Substitutions in a nanobody directed against a DUF5340 family protein

The surface covered by this nanobody lay on the helices of a DUF5340 family protein from Anthocerotibacteraceae, where charged and polar side chains were interspersed with aliphatic ones. All structures and binding outcomes described here came from computation rather than experiment.

Target sequence: MQHMPVPAPILYETLLALLEQQTMDRATREDPKSVSQVQEVIRTLRKALALQKQMEEHWTTQGFLIDHRWS

Starting nanobody: EVQLLESGGGLVQPGGSLRLSCAASGRTISIYLMAWFRQAPGKERELVSEINRYGNTYYADSVKGRFTISRDNSKNTLYLQMNSLKPEDTAVYYCNAQRSTIGRFSDYWGQGTLVTVSS

This is the structural model for those sequences.
Amino acid sequence: MQHMPVPAPILYETLLALLEQQTMDRATREDPKSVSQVQEVIRTLRKALALQKQMEEHWTTQGFLIDHRWS
Amino acid sequence: EVQLLESGGGLVQPGGSLRLSCAASGRTISIYLMAWFRQAPGKERELVSEINRYGNTYYADSVKGRFTISRDNSKNTLYLQMNSLKPEDTAVYYCNAQRSTIGRFSDYWGQGTLVTVSS
Repeated sequence: MQHMPVPAPILYETLLALLEQQTMDRATREDPKSVSQVQEVIRTLRKALALQKQMEEHWTTQGFLIDHRWS
Repeated sequence: EVQLLESGGGLVQPGGSLRLSCAASGRTISIYLMAWFRQAPGKERELVSEINRYGNTYYADSVKGRFTISRDNSKNTLYLQMNSLKPEDTAVYYCNAQRSTIGRFSDYWGQGTLVTVSS
């Protein structure tokens, strides 16, 4: 069985949780001019995770076992 | 668990307006990142607009100035006001709710509502 190593979803979730729960909260209150850029970072990470999920589906159809590292 | 149900789609002439609604049940949407996505035939699904729990909004360049996202937490409903509609806006529109916390990622989708802009 060939393995395809990819970042574990928890790594994306941790970055997004920090950005959404702490960074955005602070920026909204204390530096509103930076809010749009924080939103862009969050959107970019969400897009990266969505693309990884699409590739994981493809690799599964090709016979790989997805190896989420390191969780 | 959050269930999302879109409504308000239909056939409209270019230049017209529609208001989409997304009724949520199960949990309040007040803590979620709420979004509208759309998918035209033969194309990939794309983000149209989003609004976070603090009220910060984002709009794709293709809809800025024409579409307005809003949320009514008391009715647990997300809206998309679509003005100055163009044939290029024709797509199935999807409501989305996302929330990221440590060890948990929630990602809920509605079934979609069709918007057709045609003469």

Residues are numbered sequentially along each chain, not by an antibody scheme, and belong to the nanobody unless labelled as the target's. Initially, the binding loop CDR2 faced target Met24, Asp25, Thr28, Val35, Gln39 and Arg43, while CDR3 reached target Glu13, Leu16, Gln21 and Arg46. Each candidate was compared with the parent, the best design up to that point.

Candidate 1. Introduced into the starting design, Thr57Ser + Ser100Met + Gly103Tyr was a predicted setback for binding. Thr57 had made a backbone hydrogen bond to target Gln39, Ser100 had nestled against target Leu16, and Gly103 had skimmed target Ile10 and Glu13. The larger side chains may have crowded CDR3, but no reliable complex was obtained to show it.

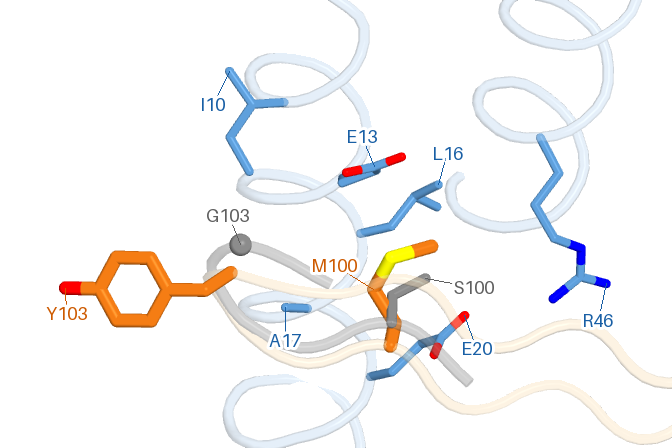
Ser100Met and Gly103Tyr near target Glu13, Leu16 and Ala17, with old side chains in gray, new ones in orange and target residues in blue. Dashes in these pictures mark polar contacts in a single prediction; the text counts only contacts that most of the models share.

Candidate 2. Tyr58Met + Arg99Leu + Ser100Asn was a probable impairment. In the parent, Tyr58 lay against target Arg43, Arg99 grazed target Gln21, and Ser100 bonded to that glutamine through its backbone. The candidate's placement was uncertain, so the loss could not be traced to one site.

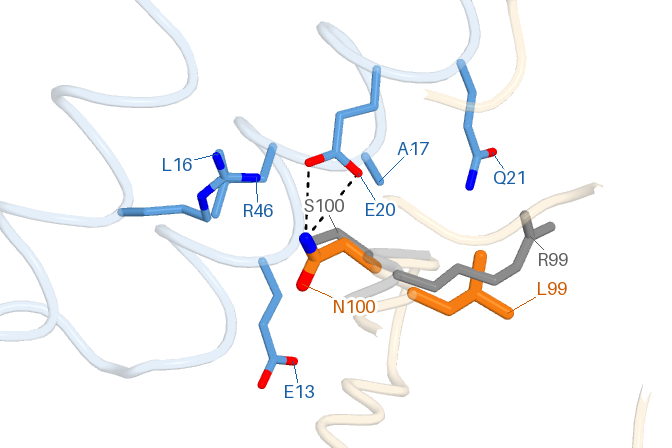
Ser100Asn and Arg99Leu near target Leu16, Glu20 and Gln21.

Candidate 3. For Tyr58Met + Ile102Val, the prediction was reduced binding. Again no dependable model emerged. Ile102 had only brushed target Thr14 and Ala17, making Tyr58 the likelier loss: methionine lacks the flat ring that can support an arginine such as target Arg43.

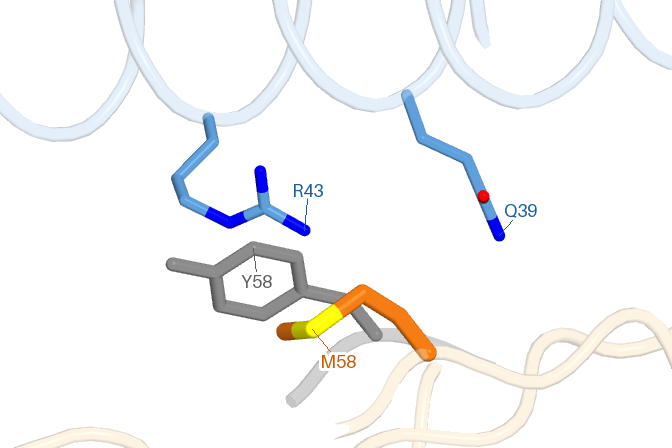
Tyr58Met beside target Gln39 and Arg43.

Candidate 4. Predicted binding under Glu50Asp + Thr57Asn was impaired. Glu50 had rested against target Arg43, and aspartate keeps the charge but shortens the reach. This may have mattered, although the effect on the bond from position 57 to target Gln39 could not be read from the unsettled model.

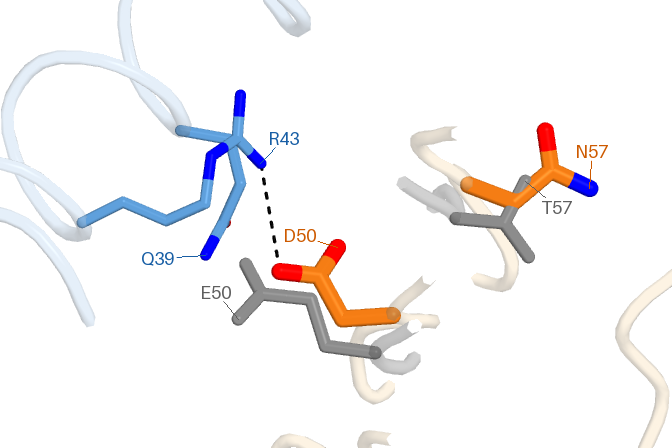
Glu50Asp and Thr57Asn near target Gln39 and Arg43.

Candidate 5. Carrying Thr57Ile + Gln98Phe, the nanobody was predicted to bind far more strongly than the parent. Gln98 had contacted and hydrogen-bonded to target Arg46. Phe98 spread across target Leu16, Glu20 and Arg46, while Asn96 took over the hydrogen bond. Tyr54 gained a bond to target Asp25 and contact with target Thr28.

These gains came at the cost of the backbone bond from position 57 to target Gln39, the bond from Asn56 to target Thr28, and Leu33's packing against target Arg46. Burial of the new ring against leucine and the carbon chains of two charged residues plausibly explained the result, though neither substitution was tried alone. This candidate became the parent.

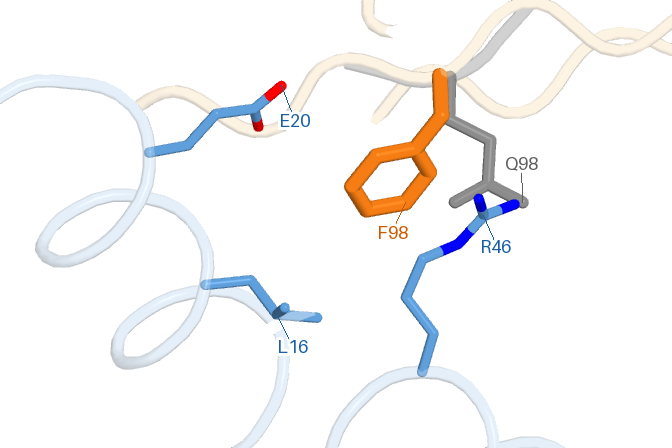
Gln98Phe among target Leu16, Glu20 and Arg46.

Candidate 6. In the new parent, Arg53Gln + Ile102Val + Phe105Arg was a computed setback. Positions 53 and 102 remained marginal. Arg105 kept the contact with target Glu13 and reached target Leu49, but placed a positive charge near target Lys53. That repulsion, with the loss of Tyr54's bond to target Asp25, may have outweighed new hydrogen bonds from Asn56 and Arg99.

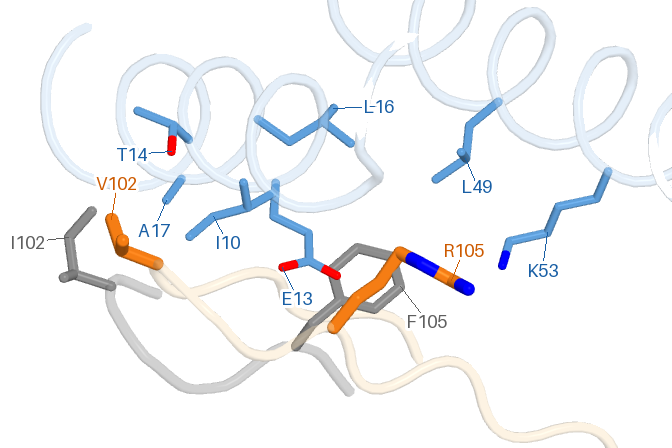
Phe105Arg and Ile102Val near target Glu13, Ala17, Leu49 and Lys53.

Candidate 7. Leu33Met + Tyr58Glu + Phe105Arg was a probable severe impairment. Leu33, in CDR1, had made only light contact, whereas the other two substitutions removed rings lying against target Arg43 and Glu13. Each new charge was opposite to that of its intended-looking neighbor in the parent, yet no credible complex formed, suggesting that charge pairing alone was insufficient.

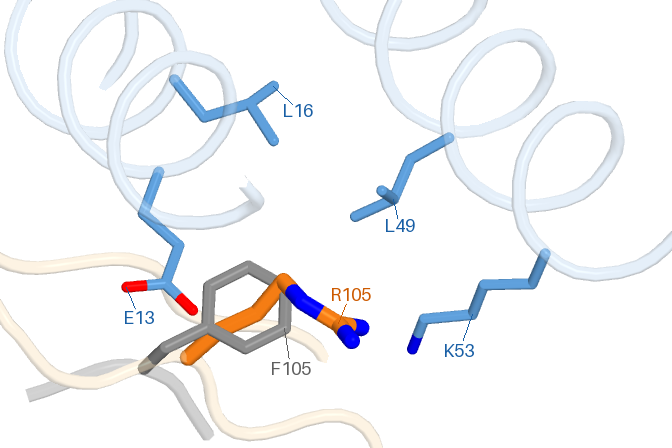
Phe105Arg near target Glu13, Leu16, Leu49 and Lys53.

Candidate 8. With Arg53Phe + Phe98Trp, the prediction was sharply reduced binding. Phe53 lost the faint contact with target Gln21. Trp98 stayed against target Arg46 and hydrogen-bonded to target Glu20, but no longer covered target Leu16. Tyr54 also lost its bond to target Asp25 and its contact with target Thr28. The larger indole may have fitted poorly enough to shift the neighboring loop.

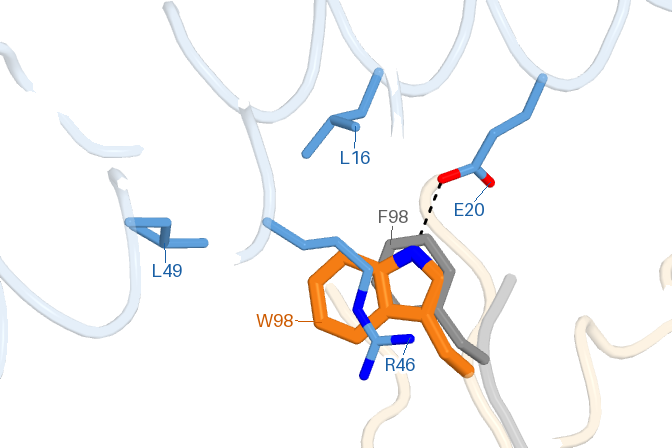
Phe98Trp among target Leu16, Glu20, Arg46 and Leu49.

Candidate 9. Modelled binding under Leu33Phe + Tyr54Asp + Arg99Gln was greatly impaired. Leu33 and Arg99 had been peripheral, but Tyr54 had covered target Met24, Asp25 and Thr28. Aspartate would remove that cover and set one carboxylate near another, a reasonable explanation, although the candidate's orientation was unresolved.

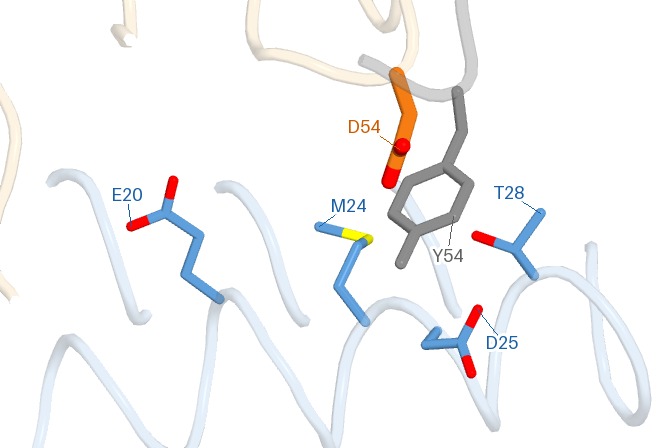
Tyr54Asp near target Met24, Asp25 and Thr28.

Candidate 10. Carrying Glu50Tyr + Tyr58Phe, the nanobody was probably a much weaker binder. Both original residues had flanked target Arg43, with Glu50 forming a salt bridge. No trustworthy arrangement was found. Since Phe58 retained a ring, replacing the acid with a bulky neutral residue seemed the more disruptive change.

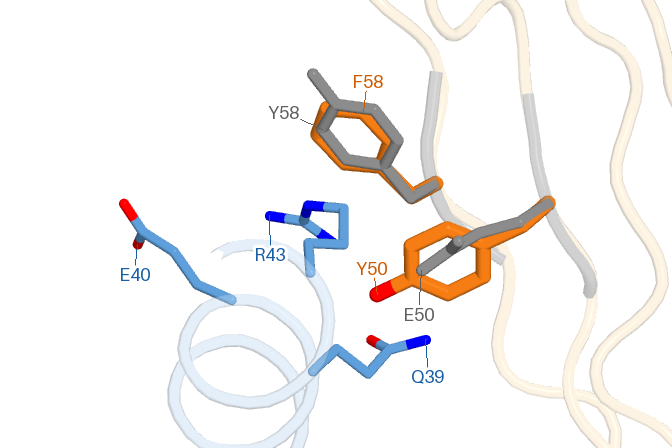
Glu50Tyr and Tyr58Phe near target Gln39, Glu40 and Arg43, overlaid on the parent's pose.

Candidate 11. Introduced together, Tyr58Val + Phe98Tyr + Ile102Thr made a large predicted setback. Val58 met target Ser36 and Gln39 instead of Arg43, and Glu50 also lost its packing against that arginine. Tyr98 retained target Glu20 and Arg46 but, like tryptophan, gave up Leu16, while Thr102 remained marginal. Poorer coverage at both sites was the likely cause.

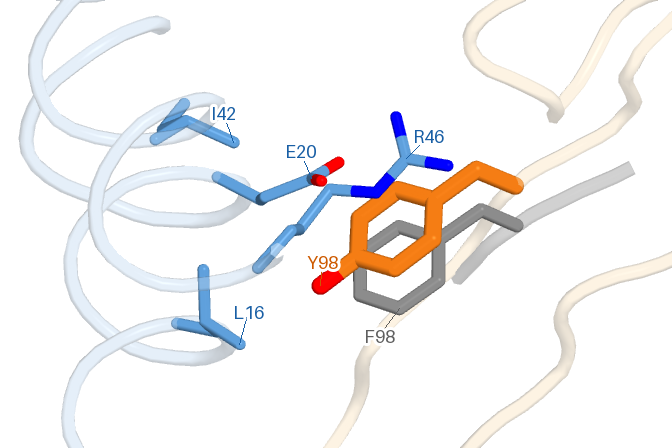
Phe98Tyr among target Leu16, Glu20, Ile42 and Arg46.

Candidate 12. Tyr58Arg + Ser100Lys was a probable major impairment. Ser100 had fitted against target Leu16 and Ala17, bonding to the backbone of target Glu13 and, through its own backbone, to target Glu20 and Gln21. Lysine was probably too long for this niche, and Arg58 would face the like charge of target Arg43. The model was too uncertain to test either idea.

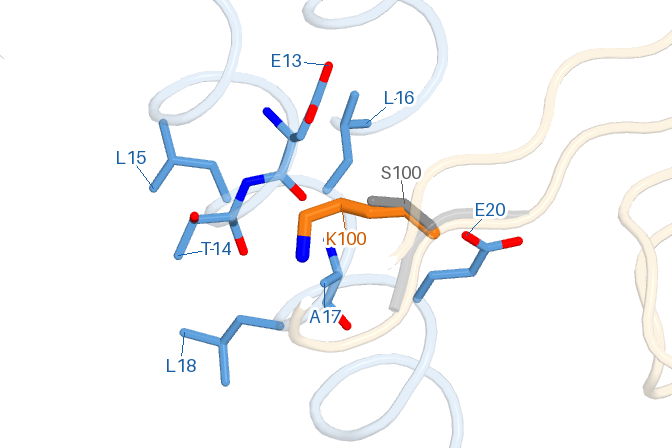
Ser100Lys near target Glu13, Leu16, Ala17 and Glu20, overlaid on the parent's pose.

Candidate 13. For Asn56Ser + Arg99Tyr + Phe105His, the prediction was much weaker binding. Ser56 kept a backbone bond to target Gln39 but lost target Val35, and Tyr99 stayed peripheral. His105 added hydrogen bonds to target Glu13 and Lys53. However, Tyr54 lost its bond to target Asp25 and contact with Thr28, and Phe98 lost target Glu20. The new polar contacts apparently did not compensate.

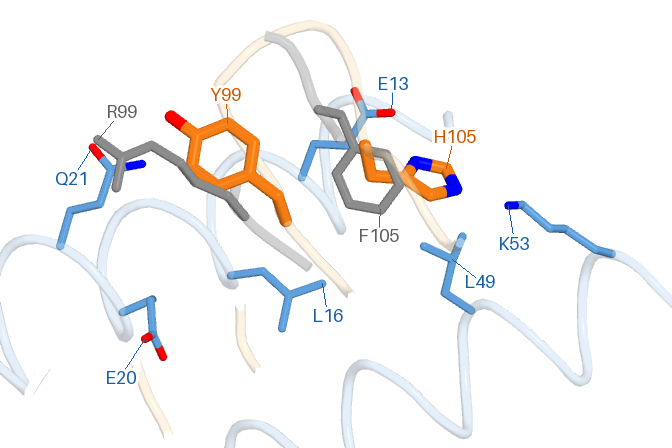
Phe105His and Arg99Tyr near target Glu13, Gln21, Leu49 and Lys53.

Candidate 14. Predicted binding under Thr101Ser + Ile102Phe + Ser106Ala was improved. Ser101 preserved the contact with target Gln21, and position 106 had no stable contact before or after. Where isoleucine had merely grazed target Ala17, Phe102 lay against both Ala17 and Leu18. Covering this hydrophobic patch was the likeliest source of the gain, though the substitution was not isolated. This candidate became the parent.

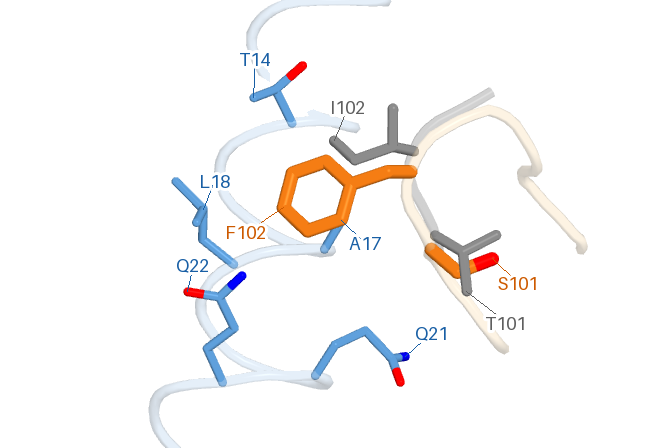
Ile102Phe and Thr101Ser near target Ala17, Leu18 and Gln21.

Candidate 15. Carrying Asn56Asp + Ile57Leu + Arg99Gly, the nanobody was probably far weaker than this parent. Asp56 lost the backbone bond to target Gln39 and drew back from target Val35, and Leu57 made no lasting contact. Gly99 remained peripheral, but neighboring Ser100 lost its hold on target Glu13 and Leu16. Glycine's flexibility may have loosened CDR3 while the new charge disturbed CDR2.

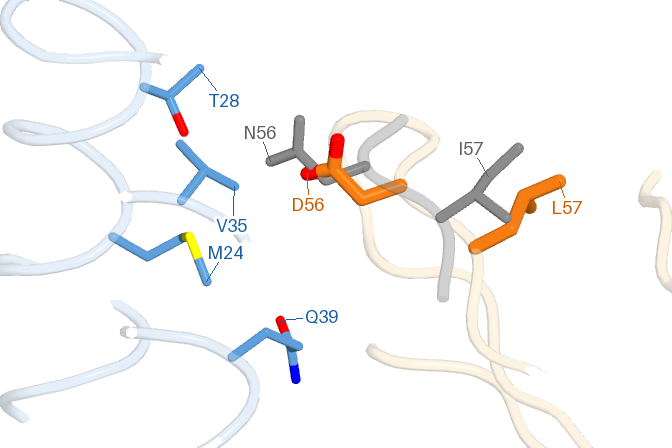
Asn56Asp and Ile57Leu near target Thr28, Val35 and Gln39.

Candidate 16. Introduced into the same parent, Arg99Val + Phe102Gly was a large computed setback. Arg99 had only skirted target Glu20 and Gln21, whereas Phe102 had covered target Ala17 and Leu18. No secure placement resulted, consistent with loss of the ring, although valine could also have altered the loop.

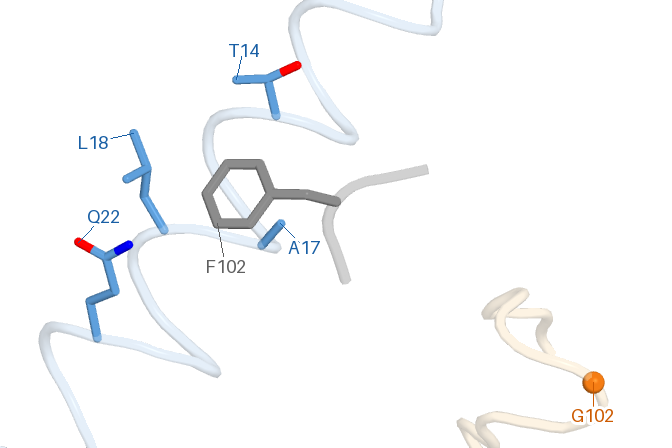
Phe102Gly near target Thr14, Ala17 and Leu18, overlaid on the parent's pose.

Candidate 17. Asn56Gly + Tyr58Arg + Phe105Ile was a probable severe impairment. It replaced side chains that had contacted target Val35, Arg43 and Glu13, respectively, and again put arginine opposite arginine. With no convincing complex, their contributions could not be separated.

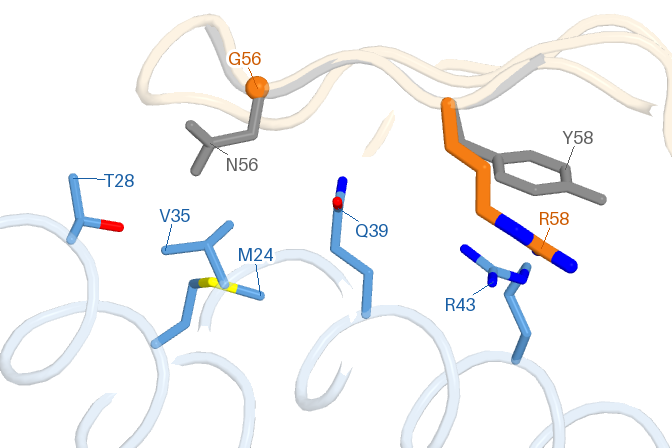
Tyr58Arg and Asn56Gly near target Val35, Gln39 and Arg43, overlaid on the parent's pose.

Candidate 18. For Leu33Lys + Phe98Gln + Phe105His, the prediction was greatly reduced binding. The binding mode was undetermined, but Gln98 removed the ring spanning target Leu16, Glu20 and Arg46, and Lys33 would bring positive charge near that arginine. His105 also replaced the phenyl ring beside target Glu13.

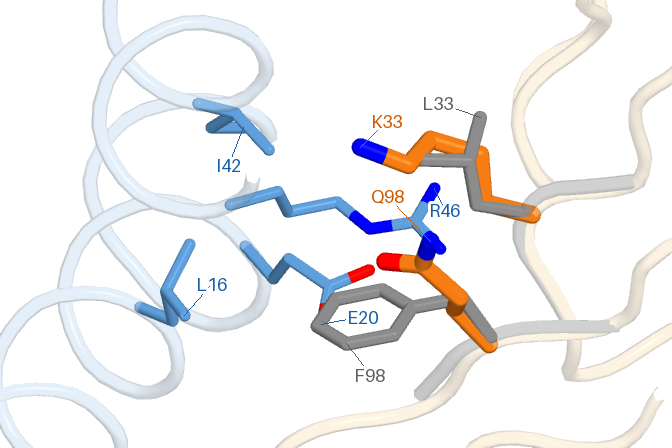
Leu33Lys and Phe98Gln near target Leu16, Glu20 and Arg46, overlaid on the parent's pose.

The best design was candidate 14, carrying Thr57Ile + Gln98Phe + Thr101Ser + Ile102Phe + Ser106Ala. Its interface was modelled with confidence, and its predicted binding was far better than that of the starting nanobody.

Final nanobody: EVQLLESGGGLVQPGGSLRLSCAASGRTISIYLMAWFRQAPGKERELVSEINRYGNIYYADSVKGRFTISRDNSKNTLYLQMNSLKPEDTAVYYCNAFRSSFGRFADYWGQGTLVTVSS

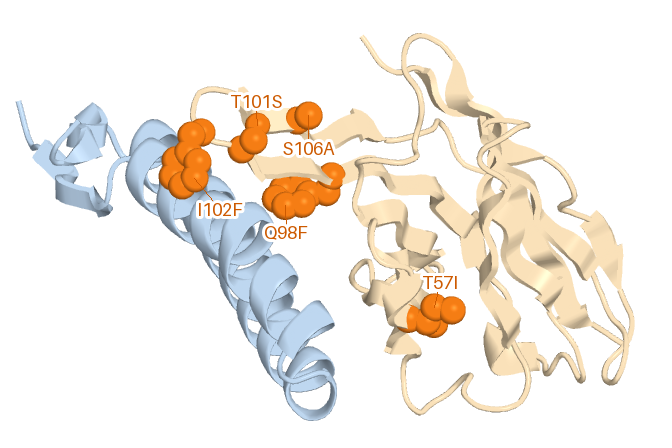
The final complex, with the target in pale blue, the nanobody in pale orange and side chains differing from the start as orange spheres.

The predictions favored aromatic cover along the target's helices, supported by well-placed polar residues. In CDR3, this meant phenylalanine at 98 over target Leu16, Glu20 and Arg46, at 102 over target Ala17 and Leu18, and at 105 beside target Glu13. A small serine at 100 fitted against the helix, while Asn96 and Asp107 gave target Arg46 a hydrogen bond and a salt bridge. Target Arg43 was held by Glu50, Tyr58 and framework Leu47. Tyr54 covered target Met24, Asp25 and Thr28, and Asn56 engaged target Val35 and Gln39.

Because substitutions were always combined, these preferences remained inferences. The predictions argued against enlarging position 100, putting tryptophan or tyrosine at 98, replacing Glu50 or Tyr58, and placing like charges opposite target Asp25, Arg43, Arg46 or Lys53. They also disfavored designs that gained hydrogen bonds while surrendering close packing.